# A nanobody against a bacterial RidA family protein: review of the interface

A lysine on a helix of the target, a bacterial RidA family protein, gave this site its most distinctive feature: it faced both acidic and basic side chains of the starting nanobody. Near it lay glutamates, histidines and a loop bearing adjacent alanines.

Target sequence: MRVQFGDTVLLLISGTASVGPNGESLHPGDLRRQARRTFDNIKALLHSEAADWHDVVRTTVYLADMRDYDAFNEVRNAFYREETLIPFPASTCVEARLCRPDLLVEIEAMAVIPANRRA

Starting nanobody: QVQLVESGGALVQPGGSLRLSCAASGFIGSARIRRWYRQAPGKEREWVAGMRIPNGATSYEDSVKGRFTISRDDARNTVYLQMNSLKPEDTAVYYCNVDSYGEYWGQGTQVTVSS

Co-folded model of the target and the binder:
């Protein structure tokens, strides 16, 4: 969802998970691989809008099981380091029952970009 | 389109130094990140170092921090990886990568660290 205010665009990225191009769940039971795929999927969505992870200002993370938080956070920190992300987006992480039983993590994001940015 | 060409890979003794280059041609005006990855035989490709282009911030994988330095020459559209104190574990094909609203990869350059 793209919302423009003058020279600024707010990008609202819907909840994204470890899914393939045909919507199939990927890496069932593997929180670490699901988390990485989710970050990569968000990256692809950002790229389609001429944005990247450096433009993300907030994420909300939904974990099926909060006992997975440390493993999730290790993957998140590795991904953010690989993106040379400074500063990190604001984040909230909560436990939630996800829409598919084989999905362990879902992330929504907000990004801010200038309106004249071109892909 | 963006084209990336790595160079500088060689055979070097443990403890030696090597400087890799990644020259870019084509449009990279919106490049956000320049990165180095490596892939050892039988292993998955792993991230080594990155530089965020607008502000020059750098990041490194823990096993290379303090030994490797990423740098750039904007006039030549080139990034470098200075590798010091090389170990046999650093043996790999090294790839450069550009994130410019899509990822672009070079063909790789072989680094071999052996007695």
């Amino acid at each position: 969802m793209r919302v423009q205010f003058g020279d600024t665009v707010l990008l609202l990225i819907s909840g994204t998970a470890s899914v393939g191009p045909n919507g199939e769940s990927l890496h069932p039971g593997d929180l670490r691989r699901q988390a990485r795929r989710t970050f990569d999927n968000i990256k692809a969505l950002l790229h389609s809008e001429a944005a990247d992870w450096h433009d993300v200002v907030r994420t909300t993370v939904y974990l099926a099981d909060m006992r997975d938080y440390d493993a999730f956070n290790e993957v998140r920190n590795a991904f953010y380091r690989e993106e040379t992300l400074i500063p990190f987006p604001a984040s909230t992480c909560v436990e939630a029952r996800l829409c598919r039983p084989d999905l362990l993590v879902e992330i929504e994001a907000m990004a801010v970009i200038p309106a004249n940015r071109r892909a | 389109q963006v084209q990336l060409v790595e160079s500088g890979g060689a055979l070097v003794q443990p403890g030696g130094s090597l400087r890799l280059s990644c020259a870019a041609s084509g449009f990279i005006g919106s490049a956000r990140i320049r990165r180095w990855y490596r892939q050892a035989p039988g292993k998955e490709r792993e991230w080594v170092a990155g530089m965020r282009i607008p502000n020059g911030a750098t990041s490194y994988e823990d096993s290379v921090k303090g030994r490797f330095t990423i740098s750039r020459d904007d006039a030549r559209n080139t990034v470098y990886l200075q590798m010091n104190s090389l170990k046999p574990e650093d043996t790999a094909v090294y790839y450069c990568n550009v994130d410019s609203y899509g990822e672009y990869w070079g063909q790789g350059t072989q680094v071999t660290v052996s007695s």

The structures were predicted, and every outcome reflects a computed assessment of the interface rather than a measurement. Residues are numbered sequentially along each chain, not by an antibody scheme, and all mutations were in the binder.

At the start, binder D99 and E103 in CDR3 formed salt bridges with that lysine, target K43. In CDR1, R32 paired with target D52, and R35 with target E83. CDR2 lay against target T84, while framework residues Y37, W47 and D62 met target R81 and E82.

## CDR2 and the charged centre

Round 1 tried R52N in CDR2, and predicted binding was essentially unchanged. The arginine had rested against target H54 and T84 and hydrogen-bonded to the I86 backbone. Asparagine kept the T84 contact and bonded to H54 and the T84 backbone, apparently an even exchange. The starting sequence remained the working design.

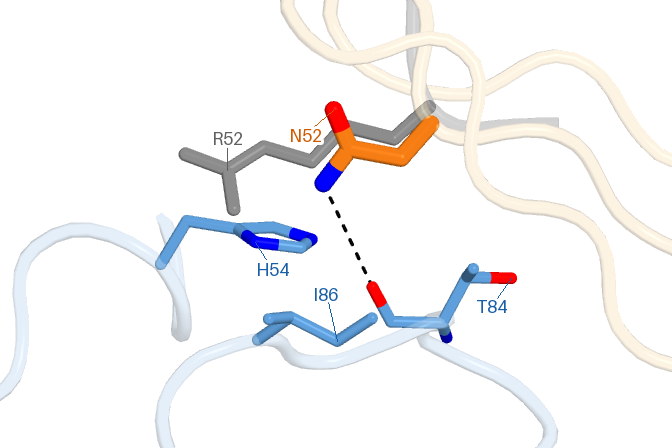
R52N beside target H54, T84 and I86, with the old side chain gray, the new one orange and target residues blue. The close-ups each come from a single predicted structure, whose polar contacts are dashed; the text follows the consensus of the predictions, so the two can differ.

Round 2 combined R35W in CDR1 with G102T in CDR3, and the variant ranked far lower. Binder R35 had paired with target E83 and bonded to the E82 backbone, whereas G102 only grazed target H47. The variant could not be placed reliably on the target. Loss of the arginine's salt bridge was a plausible cause, but the mutations were not separated.

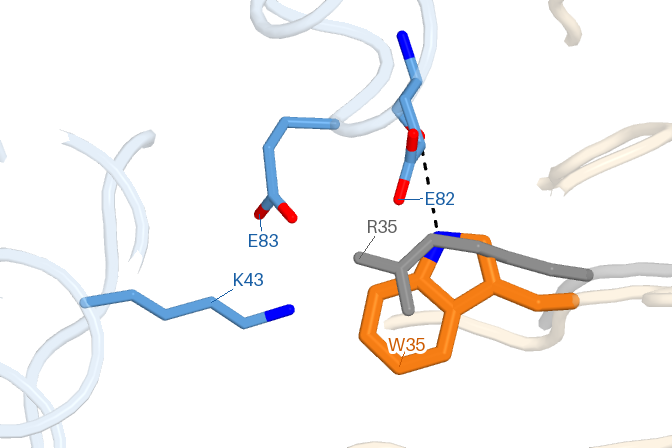
R35W with target K43, E82 and E83.

In round 3, D99T in CDR3 made predicted binding much weaker. The aspartate had formed a salt bridge with target K43, despite lying near the negative charge of target E83. No dependable binding mode emerged for threonine, suggesting that attraction to the lysine had outweighed that repulsion.

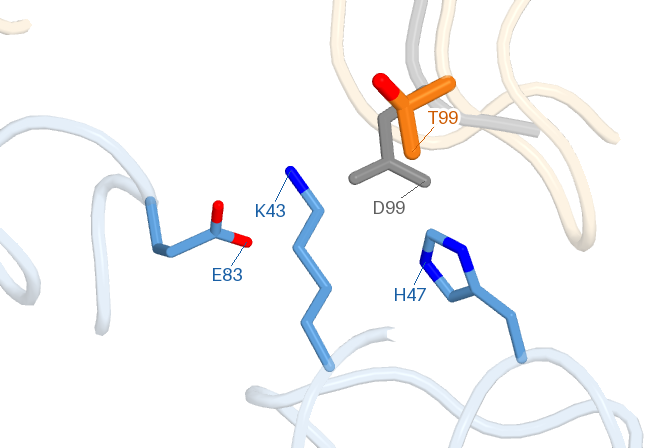
D99T near target K43, H47 and E83.

Round 4 tested D99W, and computed binding went down sharply, again with no clear placement. A small neutral residue and a bulky one had now fared alike, which pointed to the lost charge opposite target K43 more than to size.

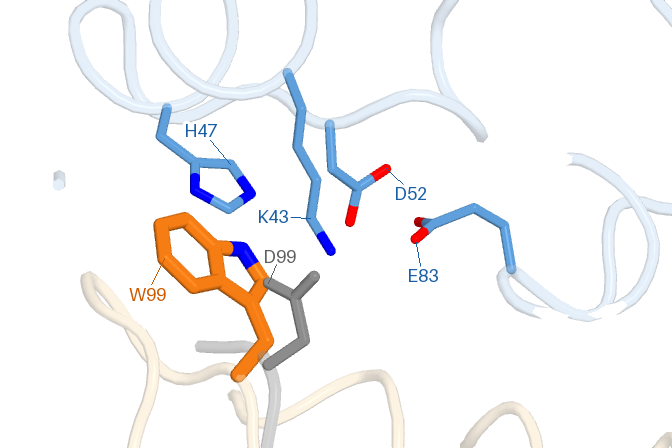
D99W laid onto the earlier design's pose, with target K43, H47, D52 and E83.

## The target loop from A50 to D52

Round 5 paired R32K in CDR1 with G50L in CDR2, and predicted affinity was far lower. Binder R32 had lain against target D52 in a salt bridge, and binder G50 had just reached target T84. Lysine preserved the charge, while leucine may have needed more room than glycine left, but the modelled complex was too uncertain to assign a cause.

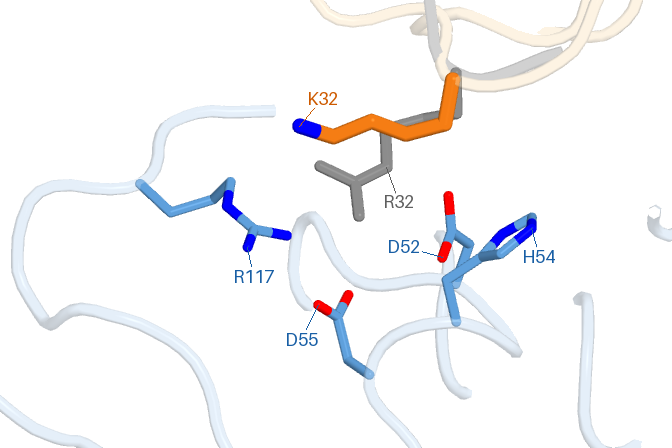
R32K superimposed on the earlier design's pose, with target D52, H54, D55 and R117.

With Y101F in CDR3, round 6 ranked higher. Tyrosine had sat against target A50 and A51 and hydrogen-bonded to R117. Phenylalanine gave up that bond, kept the alanine contacts and added target H47 and A119. Binder R52 also gained a salt bridge with target D52. Without its hydroxyl, the ring probably settled more easily against this alanine-rich patch. Y101F entered the working design.

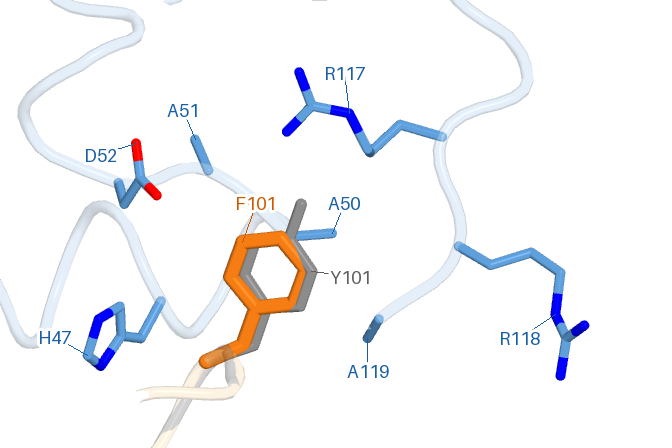
Y101F among target H47, A50, A51, R117 and A119.

## The flanks at target T84 and D52

Round 7 brought R32K together with S59R in CDR2, and computed binding fell steeply. In the working design, R32 paired with both target D52 and D55, but lysine kept only the D52 bridge. Binder S59 had hydrogen-bonded to target T84 and the R81 backbone. Arginine instead lay across target R81, T84 and F88 and bonded to the L85 backbone. Binder D99 and G102 also lost hydrogen bonds to target H47. This round alone could not apportion the loss.

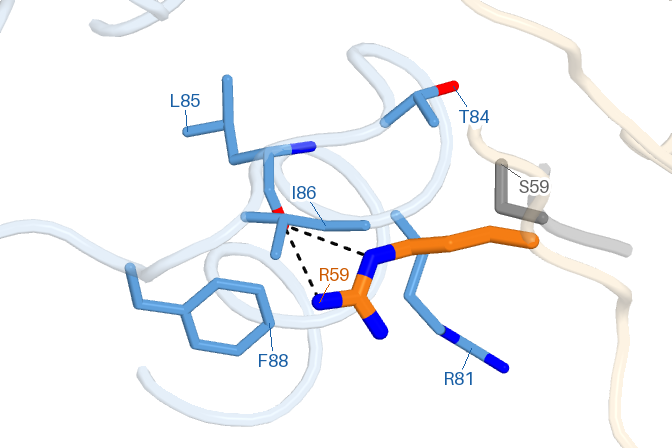
S59R with target R81, T84, L85, I86 and F88.

A57P in CDR2, the mutation of round 8, weakened predicted binding. Proline made fuller contact with target T84 and I86 than alanine had, but binder S59 no longer nestled against T84, and D99 lost its bond to target H47. The rigid proline may have shifted its neighbours enough to outweigh the local gain.

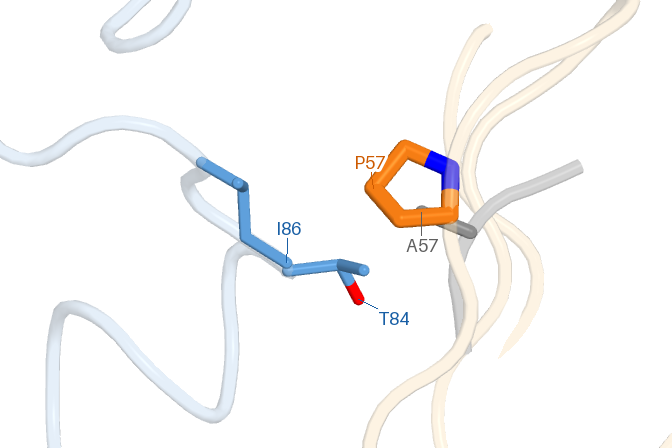
A57P next to target T84 and I86.

Round 9 introduced R32Q, and predicted affinity was lower. The neutral glutamine lost the salt bridges to target D52 and D55 and found no lasting partner. The bonds from binder D99 and G102 to target H47 disappeared too. This acidic patch appeared to favor a positive charge.

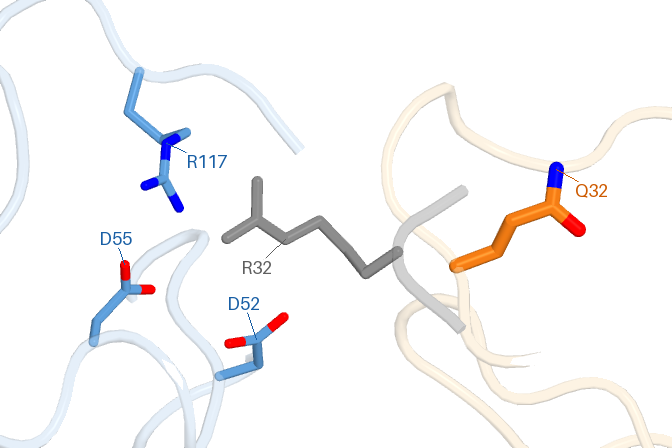
R32Q with target D52, D55 and R117.

Round 10 tested R32K alone, which ranked lower. Lysine paired with target D52 but not D55 and remained near the positive R117. Binder S59 fitted less closely against target T84, and D99 lost its bond to target H47. Charge alone thus seemed insufficient, perhaps because arginine's broad guanidinium group could span both aspartates. The larger drop in round 7 implied that S59R had added a cost there.

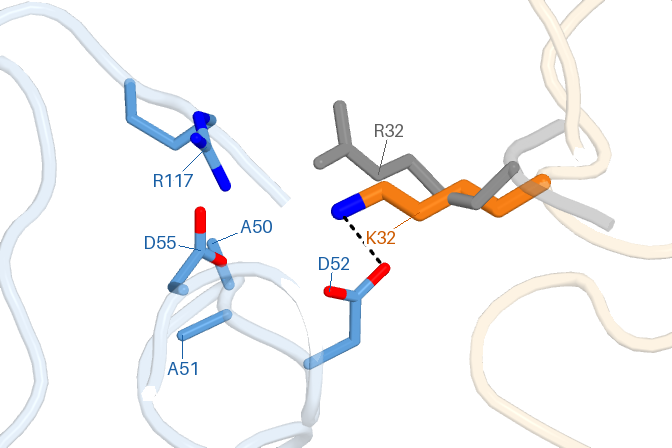
R32K near target A50, A51, D52, D55 and R117.

## The CDR2 and CDR3 loops

Round 11 joined T58I in CDR2 to D99I, and predicted binding was far weaker. Binder T58 had only brushed target T84, while D99 had engaged target K43 and H47. The variant had no reliable docking arrangement. The earlier replacements of D99 made it the likelier cause, although T58I was never tested alone.

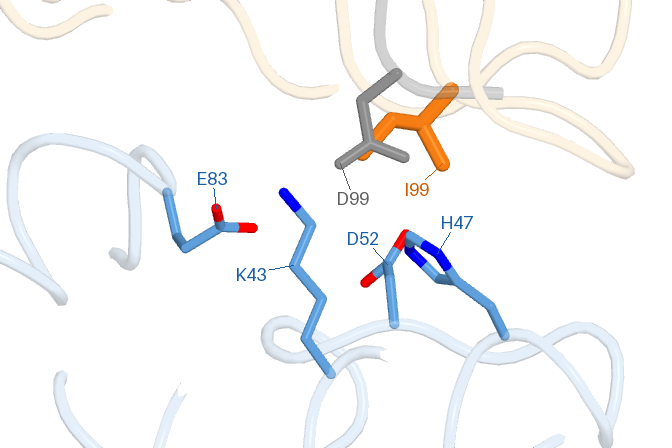
D99I with target K43, H47, D52 and E83.

In round 12, S100A in CDR3 sent computed binding up. Neither serine nor alanine touched the target consistently, so direct contacts did not explain the result. Binder E103 did gain closer contact with target K43, possibly through a change in loop shape. S100A joined Y101F in the working design.

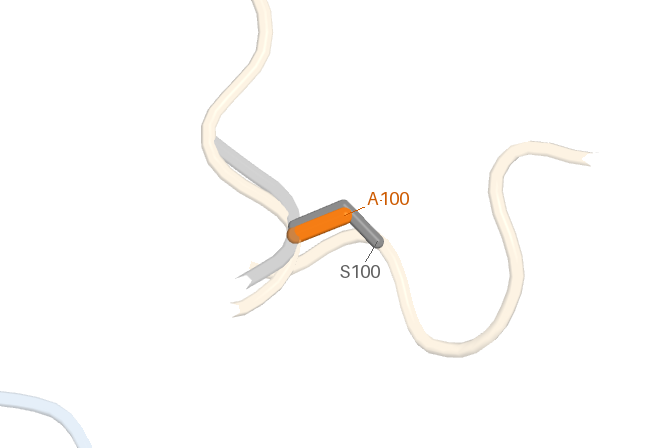
S100A, with no target residue close enough to be drawn.

Round 13 combined M51S in CDR2 with D99I and ranked far lower. Binder M51 had made only glancing contact with target T84, whereas isoleucine at 99 removed the carboxylate that met target K43 and H47. The variant's placement was again uncertain, consistent with a need for D99, and the effect of M51S remained unknown.

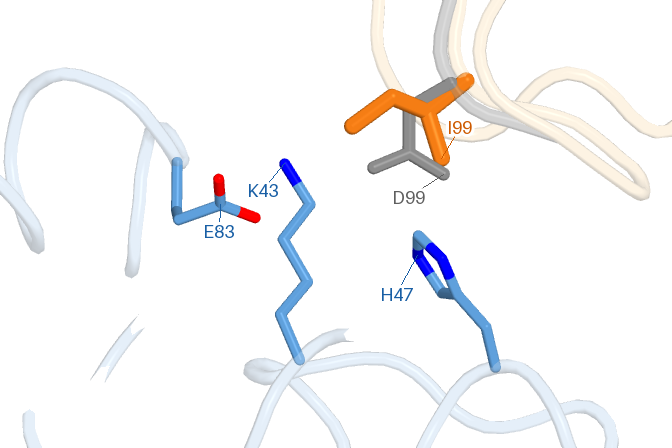
D99I overlaid on the earlier design's pose, with target K43, H47 and E83.

Round 14 paired A57D with G102R, and predicted affinity was higher. Aspartate rested against target I86, which alanine had scarcely reached. Arginine only skimmed target H47, without the backbone hydrogen bond that glycine had made. Binder E103 lost its close fit against target K43 but kept the salt bridge, and it no longer sat near the negative target E83. Reduced repulsion may have helped, but neither mutation could be credited alone. Both were carried into the working design.

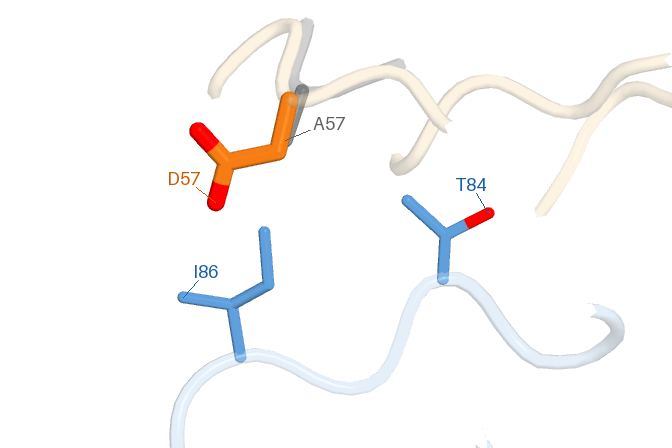
A57D beside target T84 and I86.

## The alanine patch and the surroundings of target K43

Round 15 tried S59Q with the reversion F101Y, and computed binding went down. Glutamine still touched target T84 but lacked serine's hydrogen bonds to it and to the R81 backbone. Tyrosine regained the bond to target R117 and made a backbone bond to H47, yet lost phenylalanine's snug contact with H47, D52 and R117. Binder Y37 also sat less closely against target E82. Rounds 6 and 7 suggested that either mutation could have contributed.

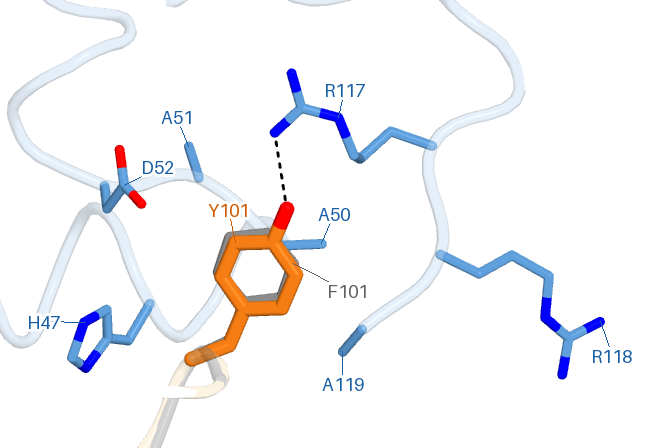
F101Y among target H47, A50, A51, D52, R117 and A119.

E103S, in round 16, left predicted binding much weaker. The short, neutral serine lost the salt bridge to target K43 and made no stable contact in its place. Binder D99 also lost its bond to target H47, and F101 drew away from target D52 and R117. The glutamate therefore seemed to help position the rest of CDR3.

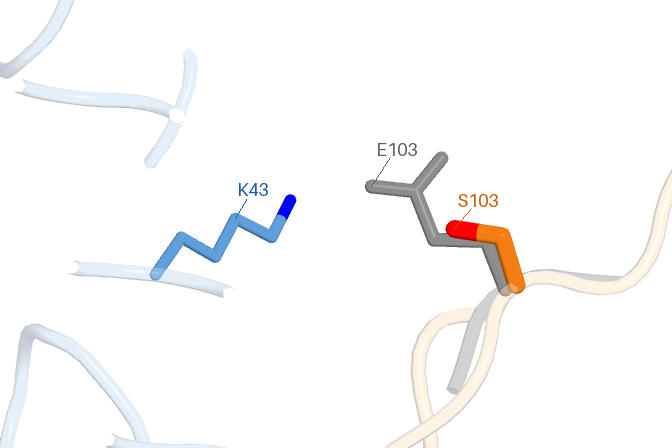
E103S opposite target K43.

Round 17 tested R35Y, and the variant ranked far lower. Tyrosine hydrogen-bonded to target K43 and E83 and removed a positive charge from beside the lysine, but it gave up the E83 salt bridge and the bond to the E82 backbone. Binder Y37 lost its hold on target E82, as did R52 on target T84. Neutral hydrogen bonds were apparently a poor substitute for the arginine's network.

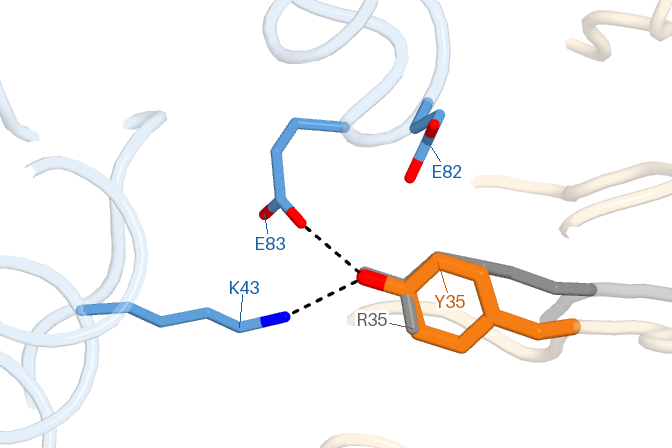
R35Y with target K43, E82 and E83.

In round 18, F101G lowered predicted affinity greatly. The ring had covered target H47, A50, A51, D52, R117 and A119, while glycine hardly reached H47. Binder Y37 loosened against target E82, and D99 lost its bond to target H47. Together with the tyrosine variants, this suggested that the patch rewarded a broad nonpolar surface.

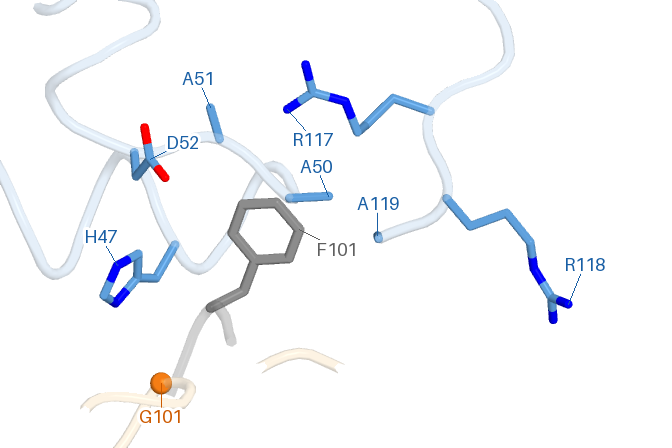
F101G with target H47, A50, A51, D52, R117 and A119.

## The whole interface

The best design was the working design from round 14, carrying A57D, S100A, Y101F and G102R. It ranked far higher than the start, and its interface was predicted with confidence.

Final nanobody: QVQLVESGGALVQPGGSLRLSCAASGFIGSARIRRWYRQAPGKEREWVAGMRIPNGDTSYEDSVKGRFTISRDDARNTVYLQMNSLKPEDTAVYYCNVDAFREYWGQGTQVTVSS

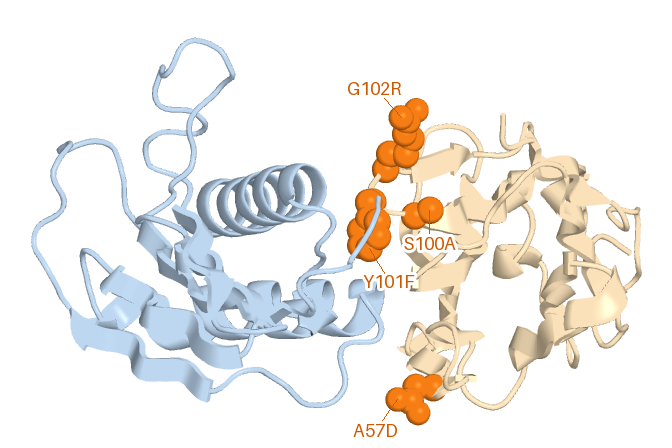
The final complex, with the target pale blue, the binder pale orange and side chains that differ from the start as orange spheres.

The predictions favored a binder with matched charges around a nonpolar ring. That meant acidic side chains at binder 99 and 103 facing target K43, arginine at 35 for target E83 and the E82 backbone, and arginine at 32 spanning target D52 and D55. At binder 101, phenylalanine suited the alanine patch better than tyrosine and far better than glycine. A small hydrogen-bonding serine appeared preferable at 59, although it was only ever changed alongside another position.

Elsewhere on the binder, alanine was favored over serine at 100, position 52 tolerated asparagine, and D57 and R102 were favored as a pair. Binder I33, Y37, W47 and D62 also contacted the target but were never varied. The predictions argued against proline at 57, lysine or glutamine at 32 and, most strongly, an aromatic residue at 35, loss of the ring at 101 or removal of either acid facing target K43.